# Designing a nanobody against a DUF393 domain-containing protein

This site on a DUF393 domain-containing protein from Betaproteobacteria mixes hydrophobic and polar side chains across several strands and loops. A binder has to cover the greasy patches without burying polar groups that have no partner. Here the binder is a nanobody (VHH), and each mutant is made from, and compared with, the best design so far, called the current lead. All structures and binding effects are computed and would need experiments to confirm them.

Target sequence: MSTTDTTASTVLYDGSCPLCTLEINQYKKITPDGKINWVDVSAAEFVPPMGQSKEALMQRFHVIKPNGDLVSGAAAFVHVWEQLPGWSRLASVAKFPGALDVMDFGYDKFLKIRPKIQNLFKKTPCA

Starting nanobody: QVQLVESGGGLVQAGGSLRLSCAASGFTSGIFSTAWYRQAPGKQRELVAAIMLSGRTDYADFVKGRFTISRGNAKNTVYLQMNSLSVEDTAVYYCATTALTESGTMKAYWGQGTQVTVSS

This is the structural model for those sequences.
Amino acid sequence: MSTTDTTASTVLYDGSCPLCTLEINQYKKITPDGKINWVDVSAAEFVPPMGQSKEALMQRFHVIKPNGDLVSGAAAFVHVWEQLPGWSRLASVAKFPGALDVMDFGYDKFLKIRPKIQNLFKKTPCA
Amino acid sequence: QVQLVESGGGLVQAGGSLRLSCAASGFTSGIFSTAWYRQAPGKQRELVAAIMLSGRTDYADFVKGRFTISRGNAKNTVYLQMNSLSVEDTAVYYCATTALTESGTMKAYWGQGTQVTVSS
């Protein structure tokens, strides 16, 4: 059995974002080994895939599906949930008409307040 | 160990054709994109064509209609079919890929280049 030709999903997350990192760490704990590649786009050595900028990838949650398709926002979260034990029921809610639009609206609102929330978690600057 | 090997370059008359190949080996995870770049003497390296894992292709304005990028059946090899070549196409052609590293980041990898020379 060859596992080298199978591409797992690749999650592109902002590791400099404390809220994002907390969520990603919870997903990592329940994800089977090798099912998802977790890539921190804030890392100094990161080179984005063609057609993407590092800045754009840091502004929204992105996932590269095994077939190579890039998805962002709610669709990206749903794709991850479909692969997590016990979370696939939540992913099924996204199949209702309009559900992704509502989820993206909520996500866009969260992104506007994210800097203020993250400041509440910090007491001192990083050294 | 990760390797990209270009082949298919050489000397060709204006109006002729060449087919470049880029063979990838040593990658343990999937390649997200592969592209051909070229660099003529005294000029900056420039994108020629790219193919994504999804199959989407992108071409520089100067090559649309003459060159075609494609992926082989095994997906380890990417081809650049170059038709209607002119002297301005003379350059070293490089293959580049974007893939995961062992440390969990994403990097570009480059081949050694293959010379294409178009004579009048």

Numbering runs sequentially along each chain and follows no antibody scheme. Residues belong to the nanobody unless marked as the target's.

## 1. Ser103Asn + Met106Trp

Ser103Asn + Met106Trp, both in CDR3, is predicted to bind far more weakly than the starting design. Ser103 has no stable contact, but Met106 lies against target Phe46 and Pro49 and hydrogen-bonds, backbone to backbone, with target Val47. The mutant cannot be placed reliably, so a poor fit for the rigid indole is only an inference.

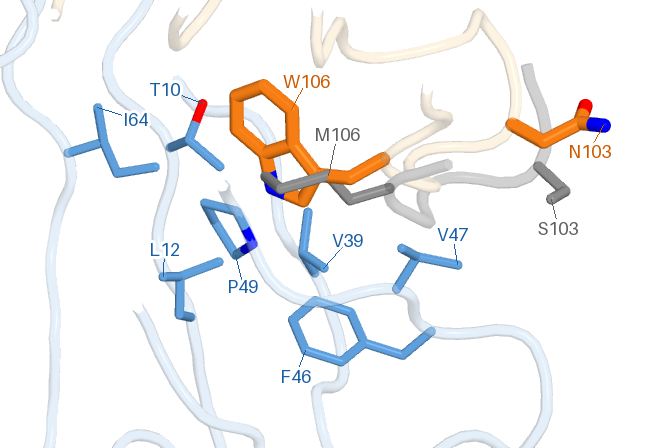
Met106Trp and Ser103Asn, with old side chains in gray, new ones in orange and target residues, including Phe46, Val47 and Pro49, in blue. Dashes in these pictures mark polar contacts in a single prediction; the discussion ignores those that don't recur across predictions.

## 2. Met52Ile + Ser54Tyr + Gly104Met + Thr105Lys

Met52Ile + Ser54Tyr + Gly104Met + Thr105Lys badly underperforms in silico. In the current lead, Met52 meets target Met50, Ser54 target Gly68 and Thr105 target Glu45, while Gly104 grazes target Trp38 and Val39. Enlarging the small residues at 54 and 104 may crowd the interface, but no dependable pose emerges to show it.

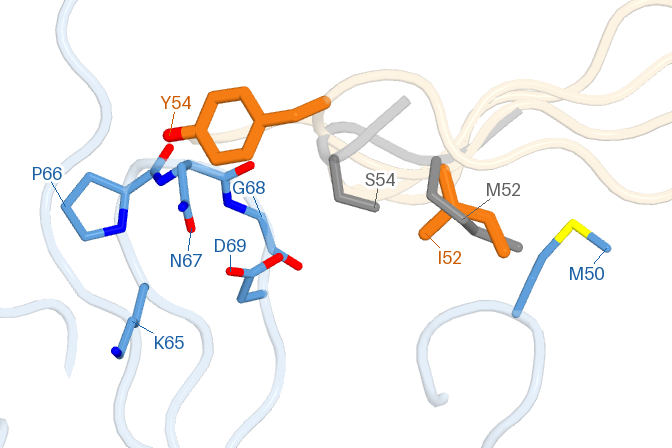
Ser54Tyr and Met52Ile, overlaid on the earlier pose, with target Met50, Asn67 and Gly68.

## 3. Thr28Leu + Phe32Trp + Ser54Leu + Met106Leu

With Thr28Leu + Phe32Trp + Ser54Leu + Met106Leu, predicted binding is much weaker. Thr28 only brushes target Thr4, whereas Phe32 rests on target Thr10 and Ile64, and Ser54 and Met106 also sit in the interface. The new contacts are uncertain, though the result suggests that hydrophobic side chains are not enough without matching shapes.

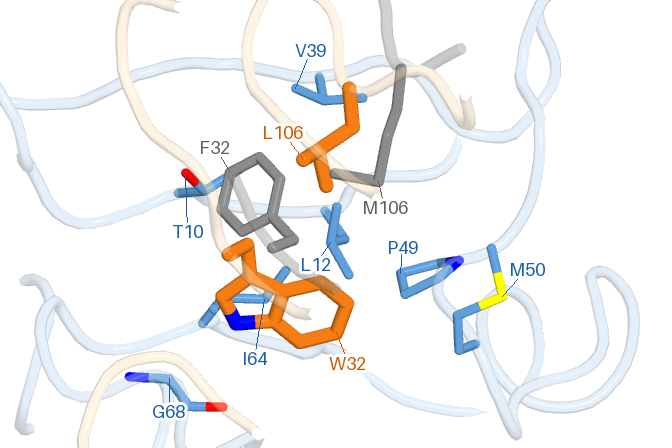
Met106Leu and Phe32Trp with target Thr10, Leu12, Pro49 and Ile64.

## 4. Thr28His + Thr105Tyr

Thr28His + Thr105Tyr leaves predicted binding about the same and is not kept. His28 loses the faint contact with target Thr4, while Tyr105 stays against target Glu45 and also reaches target Ala43. Position 105 apparently has room for a ring, although the pair brings no net gain.

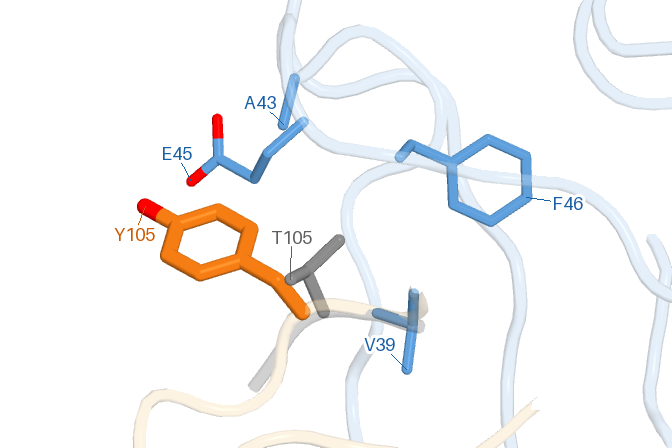
Thr105Tyr with target Ala43, Glu45 and Phe46.

## 5. Gly30Asp + Ser33Tyr + Gly104Ser + Ala108Phe

By the model, Gly30Asp + Ser33Tyr + Gly104Ser + Ala108Phe is far less likely to bind. The glycines make little or no contact, but Ser33 sits against target Met50 and Ala108 against target Val47. Aromatic rings may be too large for those spaces, though the mutant's placement is too uncertain to tell.

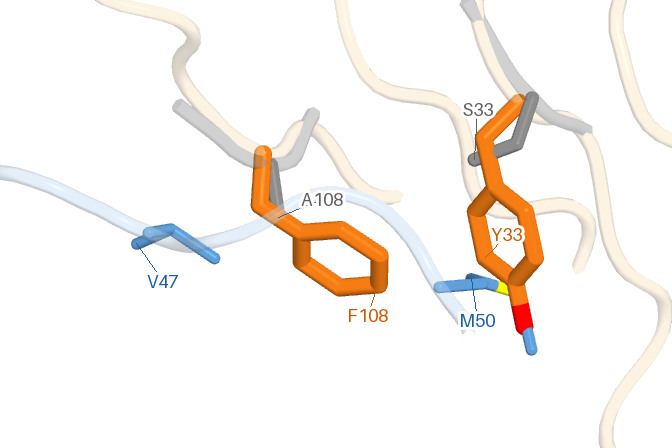
Ser33Tyr and Ala108Phe, overlaid on the earlier pose, with target Val47 and Met50.

## 6. Met52Phe + Leu53Asn + Thr98Val + Leu100Ile

Met52Phe + Leu53Asn + Thr98Val + Leu100Ile is predicted to bind much more weakly. Beforehand, Met52 touches target Met50, Leu53 target Asn67 and Gly68, and Leu100 target Asn37, while Thr98 skims the target's Val47–Pro49 stretch. Valine removes a hydroxyl and isoleucine moves a branch point, but without a trustworthy structure the loss remains unexplained.

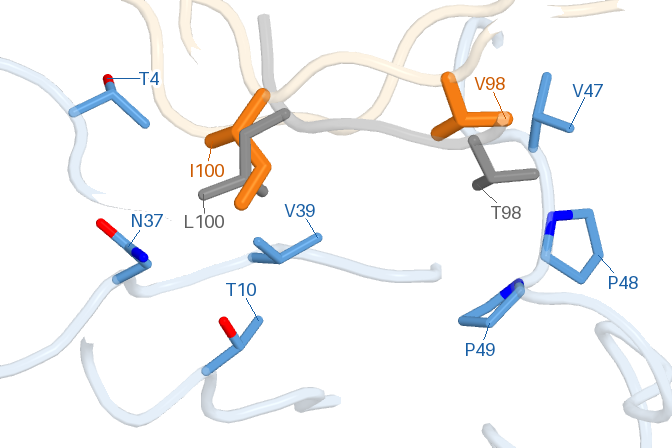
Leu100Ile and Thr98Val with target Asn37, Val47, Pro48 and Pro49.

## 7. Phe32Asn + Thr98Phe + Thr105Met + Ala108Ile

Predicted binding is far weaker for Phe32Asn + Thr98Phe + Thr105Met + Ala108Ile. Asparagine replaces the ring that covers target Thr10 and Ile64, and positions 98 and 108 gain bulk beside target Val47. Lost hydrophobic contact and crowding are both plausible, since the model settles on no clear arrangement.

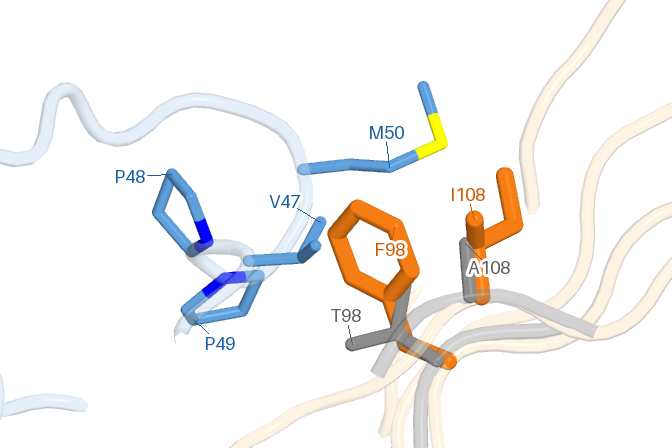
Thr98Phe and Ala108Ile, overlaid on the earlier pose, with target Val47 through Met50.

## 8. Thr28Leu + Thr98Tyr + Gly104Glu + Lys107Asn

Thr28Leu + Thr98Tyr + Gly104Glu + Lys107Asn underperforms by a wide margin in silico, so the starting design remains the current lead. Each replaced residue makes only glancing contact, Lys107 with target Glu45 and Val47. The mutant has no reliable pose, but lightly engaged positions may still lack room for a ring or a carboxylate.

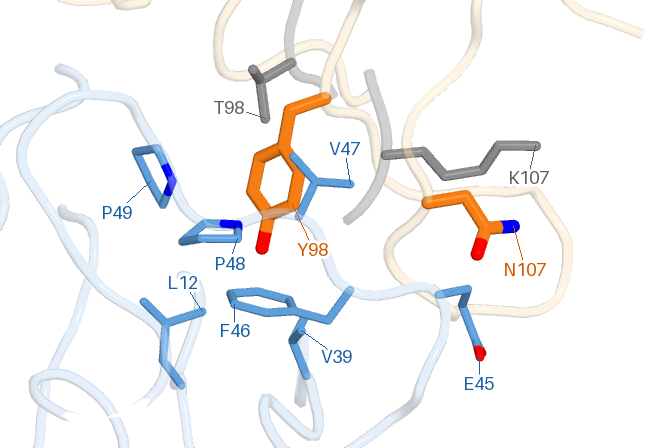
Thr98Tyr and Lys107Asn with target Glu45 through Pro49.

## 9. Gly30Thr + Gly104Pro

Gly30Thr + Gly104Pro is predicted to bind more tightly and becomes the current lead. Pro104 packs against target Val39, which glycine only grazes, and Met106 now also reaches target Leu12. Proline adds nonpolar surface and restricts the backbone, which may steady CDR3. Position 30 makes no lasting contact before or after, so proline is the likelier contributor, although neither mutation is tested alone.

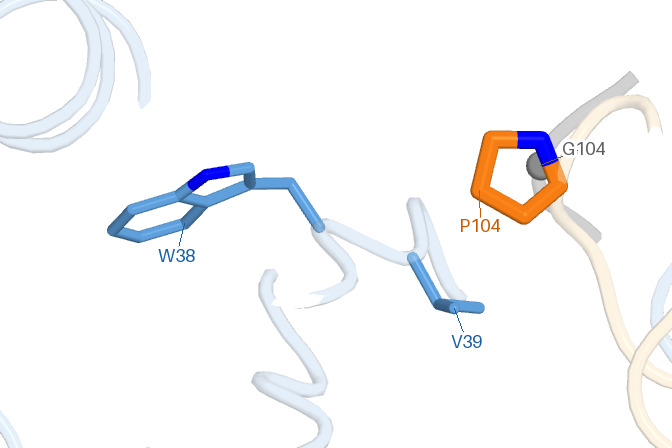
Gly104Pro with target Trp38 and Val39.

## 10. Thr30Ser + Phe32Ile + Ser33Asn + Leu53Asn

Thr30Ser + Phe32Ile + Ser33Asn + Leu53Asn far outperforms the current lead in silico, and all four mutations are carried forward with Pro104. Ile32 keeps target Ile64 and trades target Thr10 for target Pro49. Asn33 retains serine's packing and hydrogen bond at target Met50, the bond going to the backbone, and adds contact with target Pro49. Ser30 lightly touches the target's Thr4–Thr6 segment, and Asn53 sits more loosely than leucine on target Asn67 and Gly68.

The nanobody also shifts. Ser29 gains backbone hydrogen bonding with target Thr6, as does Ser54 with target Asn67, while Met52 leaves target Met50 and Leu100 leaves target Asn37. The gain may come from this reseating as a whole and cannot be credited to one mutation.

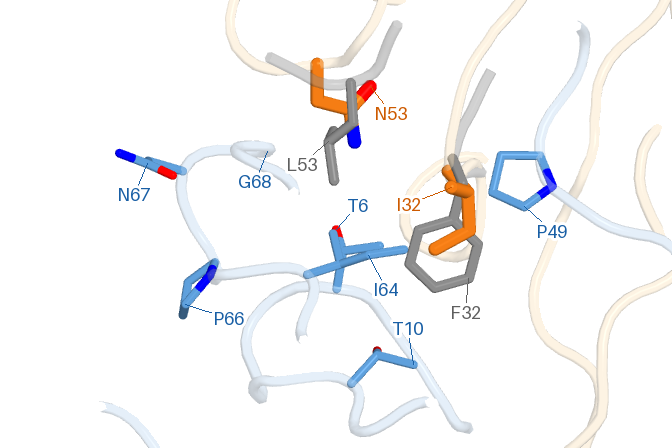
Phe32Ile and Leu53Asn with target Thr10, Pro49, Ile64, Asn67 and Gly68.

## 11. Ile31Gln + Ile32Val + Asn53Phe + Leu100Gln

The model rates Ile31Gln + Ile32Val + Asn53Phe + Leu100Gln as much less likely to bind. Ile31 and Asn53 make only marginal contact, but Ile32 bridges target Pro49 and Ile64, and Leu100 lies along the target's Thr4–Thr6 segment. A shorter residue at 32 or a polar one at 100 could weaken that packing, though the new geometry is unresolved.

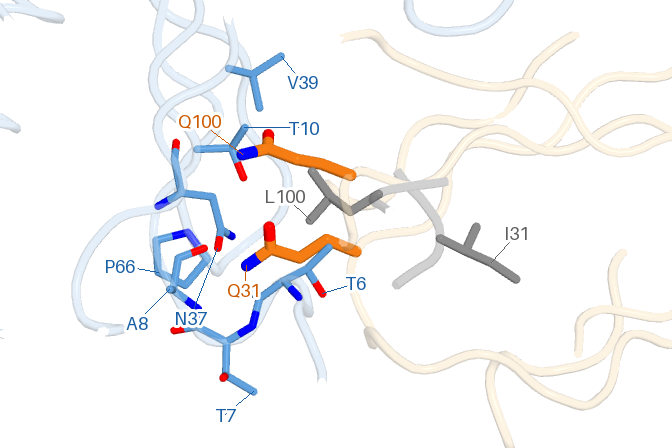
Leu100Gln and Ile31Gln, overlaid on the earlier pose, with target Thr6, Thr10 and Asn37.

## 12. Leu100Asn + Thr101Tyr

Leu100Asn + Thr101Tyr makes predicted binding far weaker. A short amide replaces the leucine covering target Thr4, Asp5 and Thr6, and a large ring replaces a threonine that just reaches target Thr4. With no convincing pose, either mutation could be responsible.

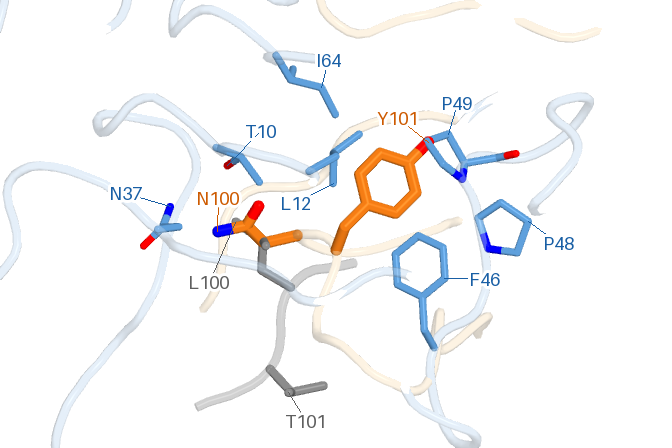
Leu100Asn and Thr101Tyr, overlaid on the earlier pose, with target Thr10, Leu12 and Asn37.

## 13. Asn33Trp + Pro104Tyr

Asn33Trp + Pro104Tyr is predicted to bind far more weakly. It removes the amide bonded to the backbone of target Met50 and the proline resting on target Asn37 and Val39. The aromatic replacements cannot be positioned with confidence and may simply be too big.

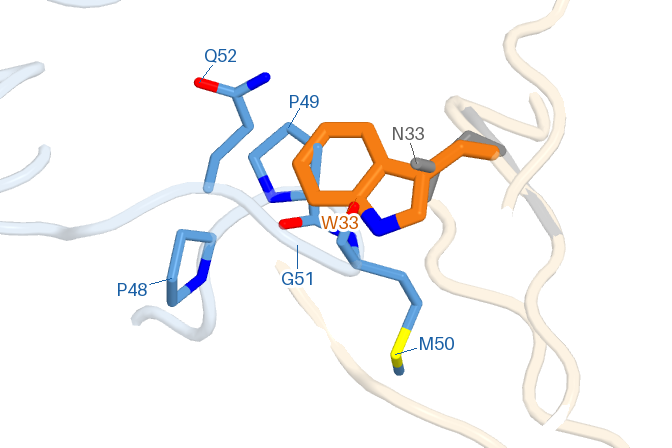
Asn33Trp, overlaid on the earlier pose, with target Pro49, Met50 and Gly51.

## 14. Ile32Lys + Asn33Ile

In silico, Ile32Lys + Asn33Ile greatly underperforms the current lead. Lysine would bring a charge between the nonpolar target residues Pro49 and Ile64, and an isoleucine side chain cannot hydrogen-bond to target Met50. Both explanations are inferences, as the mutant's binding mode is unclear.

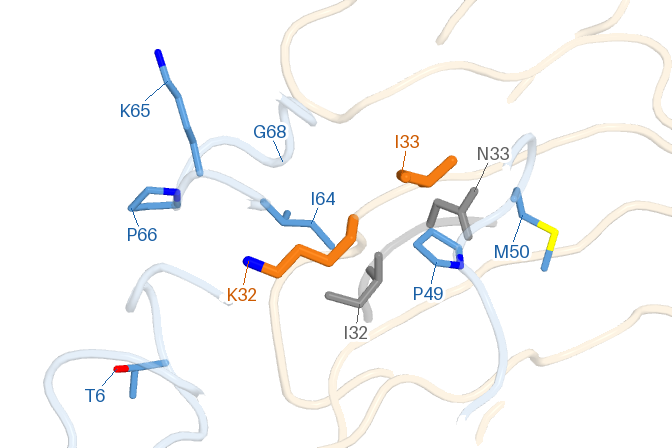
Ile32Lys and Asn33Ile with target Pro49, Met50 and Ile64.

## 15. Ser30Met + Thr105Asp

For Ser30Met + Thr105Asp, predicted binding is much weaker, and the current lead stands. Met30 brushes target Ile64 and Pro66 instead of the target's Thr4–Thr6 segment. Asp105 loses contact with target Glu45, possibly because like charges repel. Thr98 gains packing on target Met50 and Leu100 on target Asn37, but the backbone hydrogen bonds from Ser29 to target Thr6 and from Ser54 to target Asn67 disappear, which may matter more.

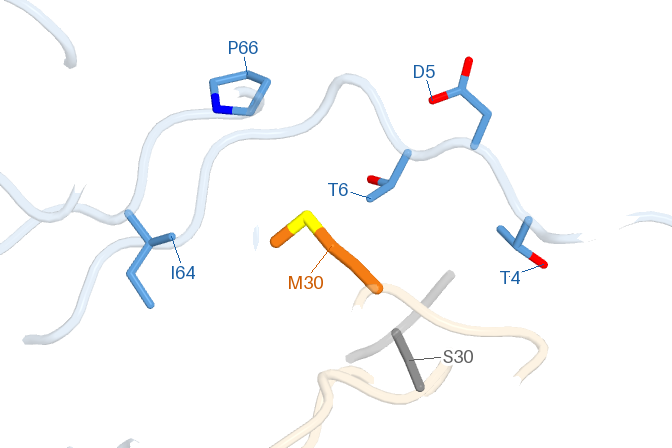
Ser30Met with target Thr4, Asp5, Thr6, Ile64 and Pro66.

## The best design

Mutant 10 is the best overall, differing from the start by Gly30Ser + Phe32Ile + Ser33Asn + Leu53Asn + Gly104Pro. Its predicted binding is far stronger than the starting design's, and its interface is modelled with moderate confidence.

Final nanobody: QVQLVESGGGLVQAGGSLRLSCAASGFTSSIINTAWYRQAPGKQRELVAAIMNSGRTDYADFVKGRFTISRGNAKNTVYLQMNSLSVEDTAVYYCATTALTESPTMKAYWGQGTQVTVSS

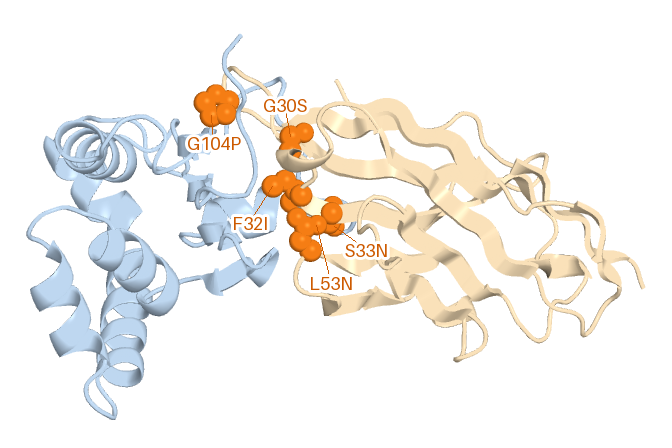
The whole final complex, with the target in pale blue, the nanobody in pale orange and side chains that differ from the start as orange spheres.

## What this target wants from a binder

The predictions favor a binder that surrounds the target's Phe46–Met50 loop with nonpolar packing and hydrogen bonds to its backbone. Flexible Met106 covers target Leu12, Phe46 and Pro49 and pairs with the backbone of target Val47. Aliphatic Ile32 spans target Pro49 and Ile64. Compact, polar Asn33 and Thr98 bond to the loop's backbone, while Ala35, Tyr37 and Ala96 pack around target Met50.

Around that core, the favored design has small serines at 29 and 54, pairing with the backbone of target Thr6 and Asn67 respectively, and Ser54 also bonds to target Asp69. Hydrophobic Leu100 lies on the target's Thr4–Thr6 segment, rigid Pro104 on target Asn37 and Val39, and neutral Thr105 on target Glu45.

The predictions disfavor mutants with bulky side chains at 33, 54, 98 or 108, polar ones at 32 or 100, a charge at 105, or replacements for Pro104 or Met106. Every mutant carries several mutations, so these preferences are inferred from combinations.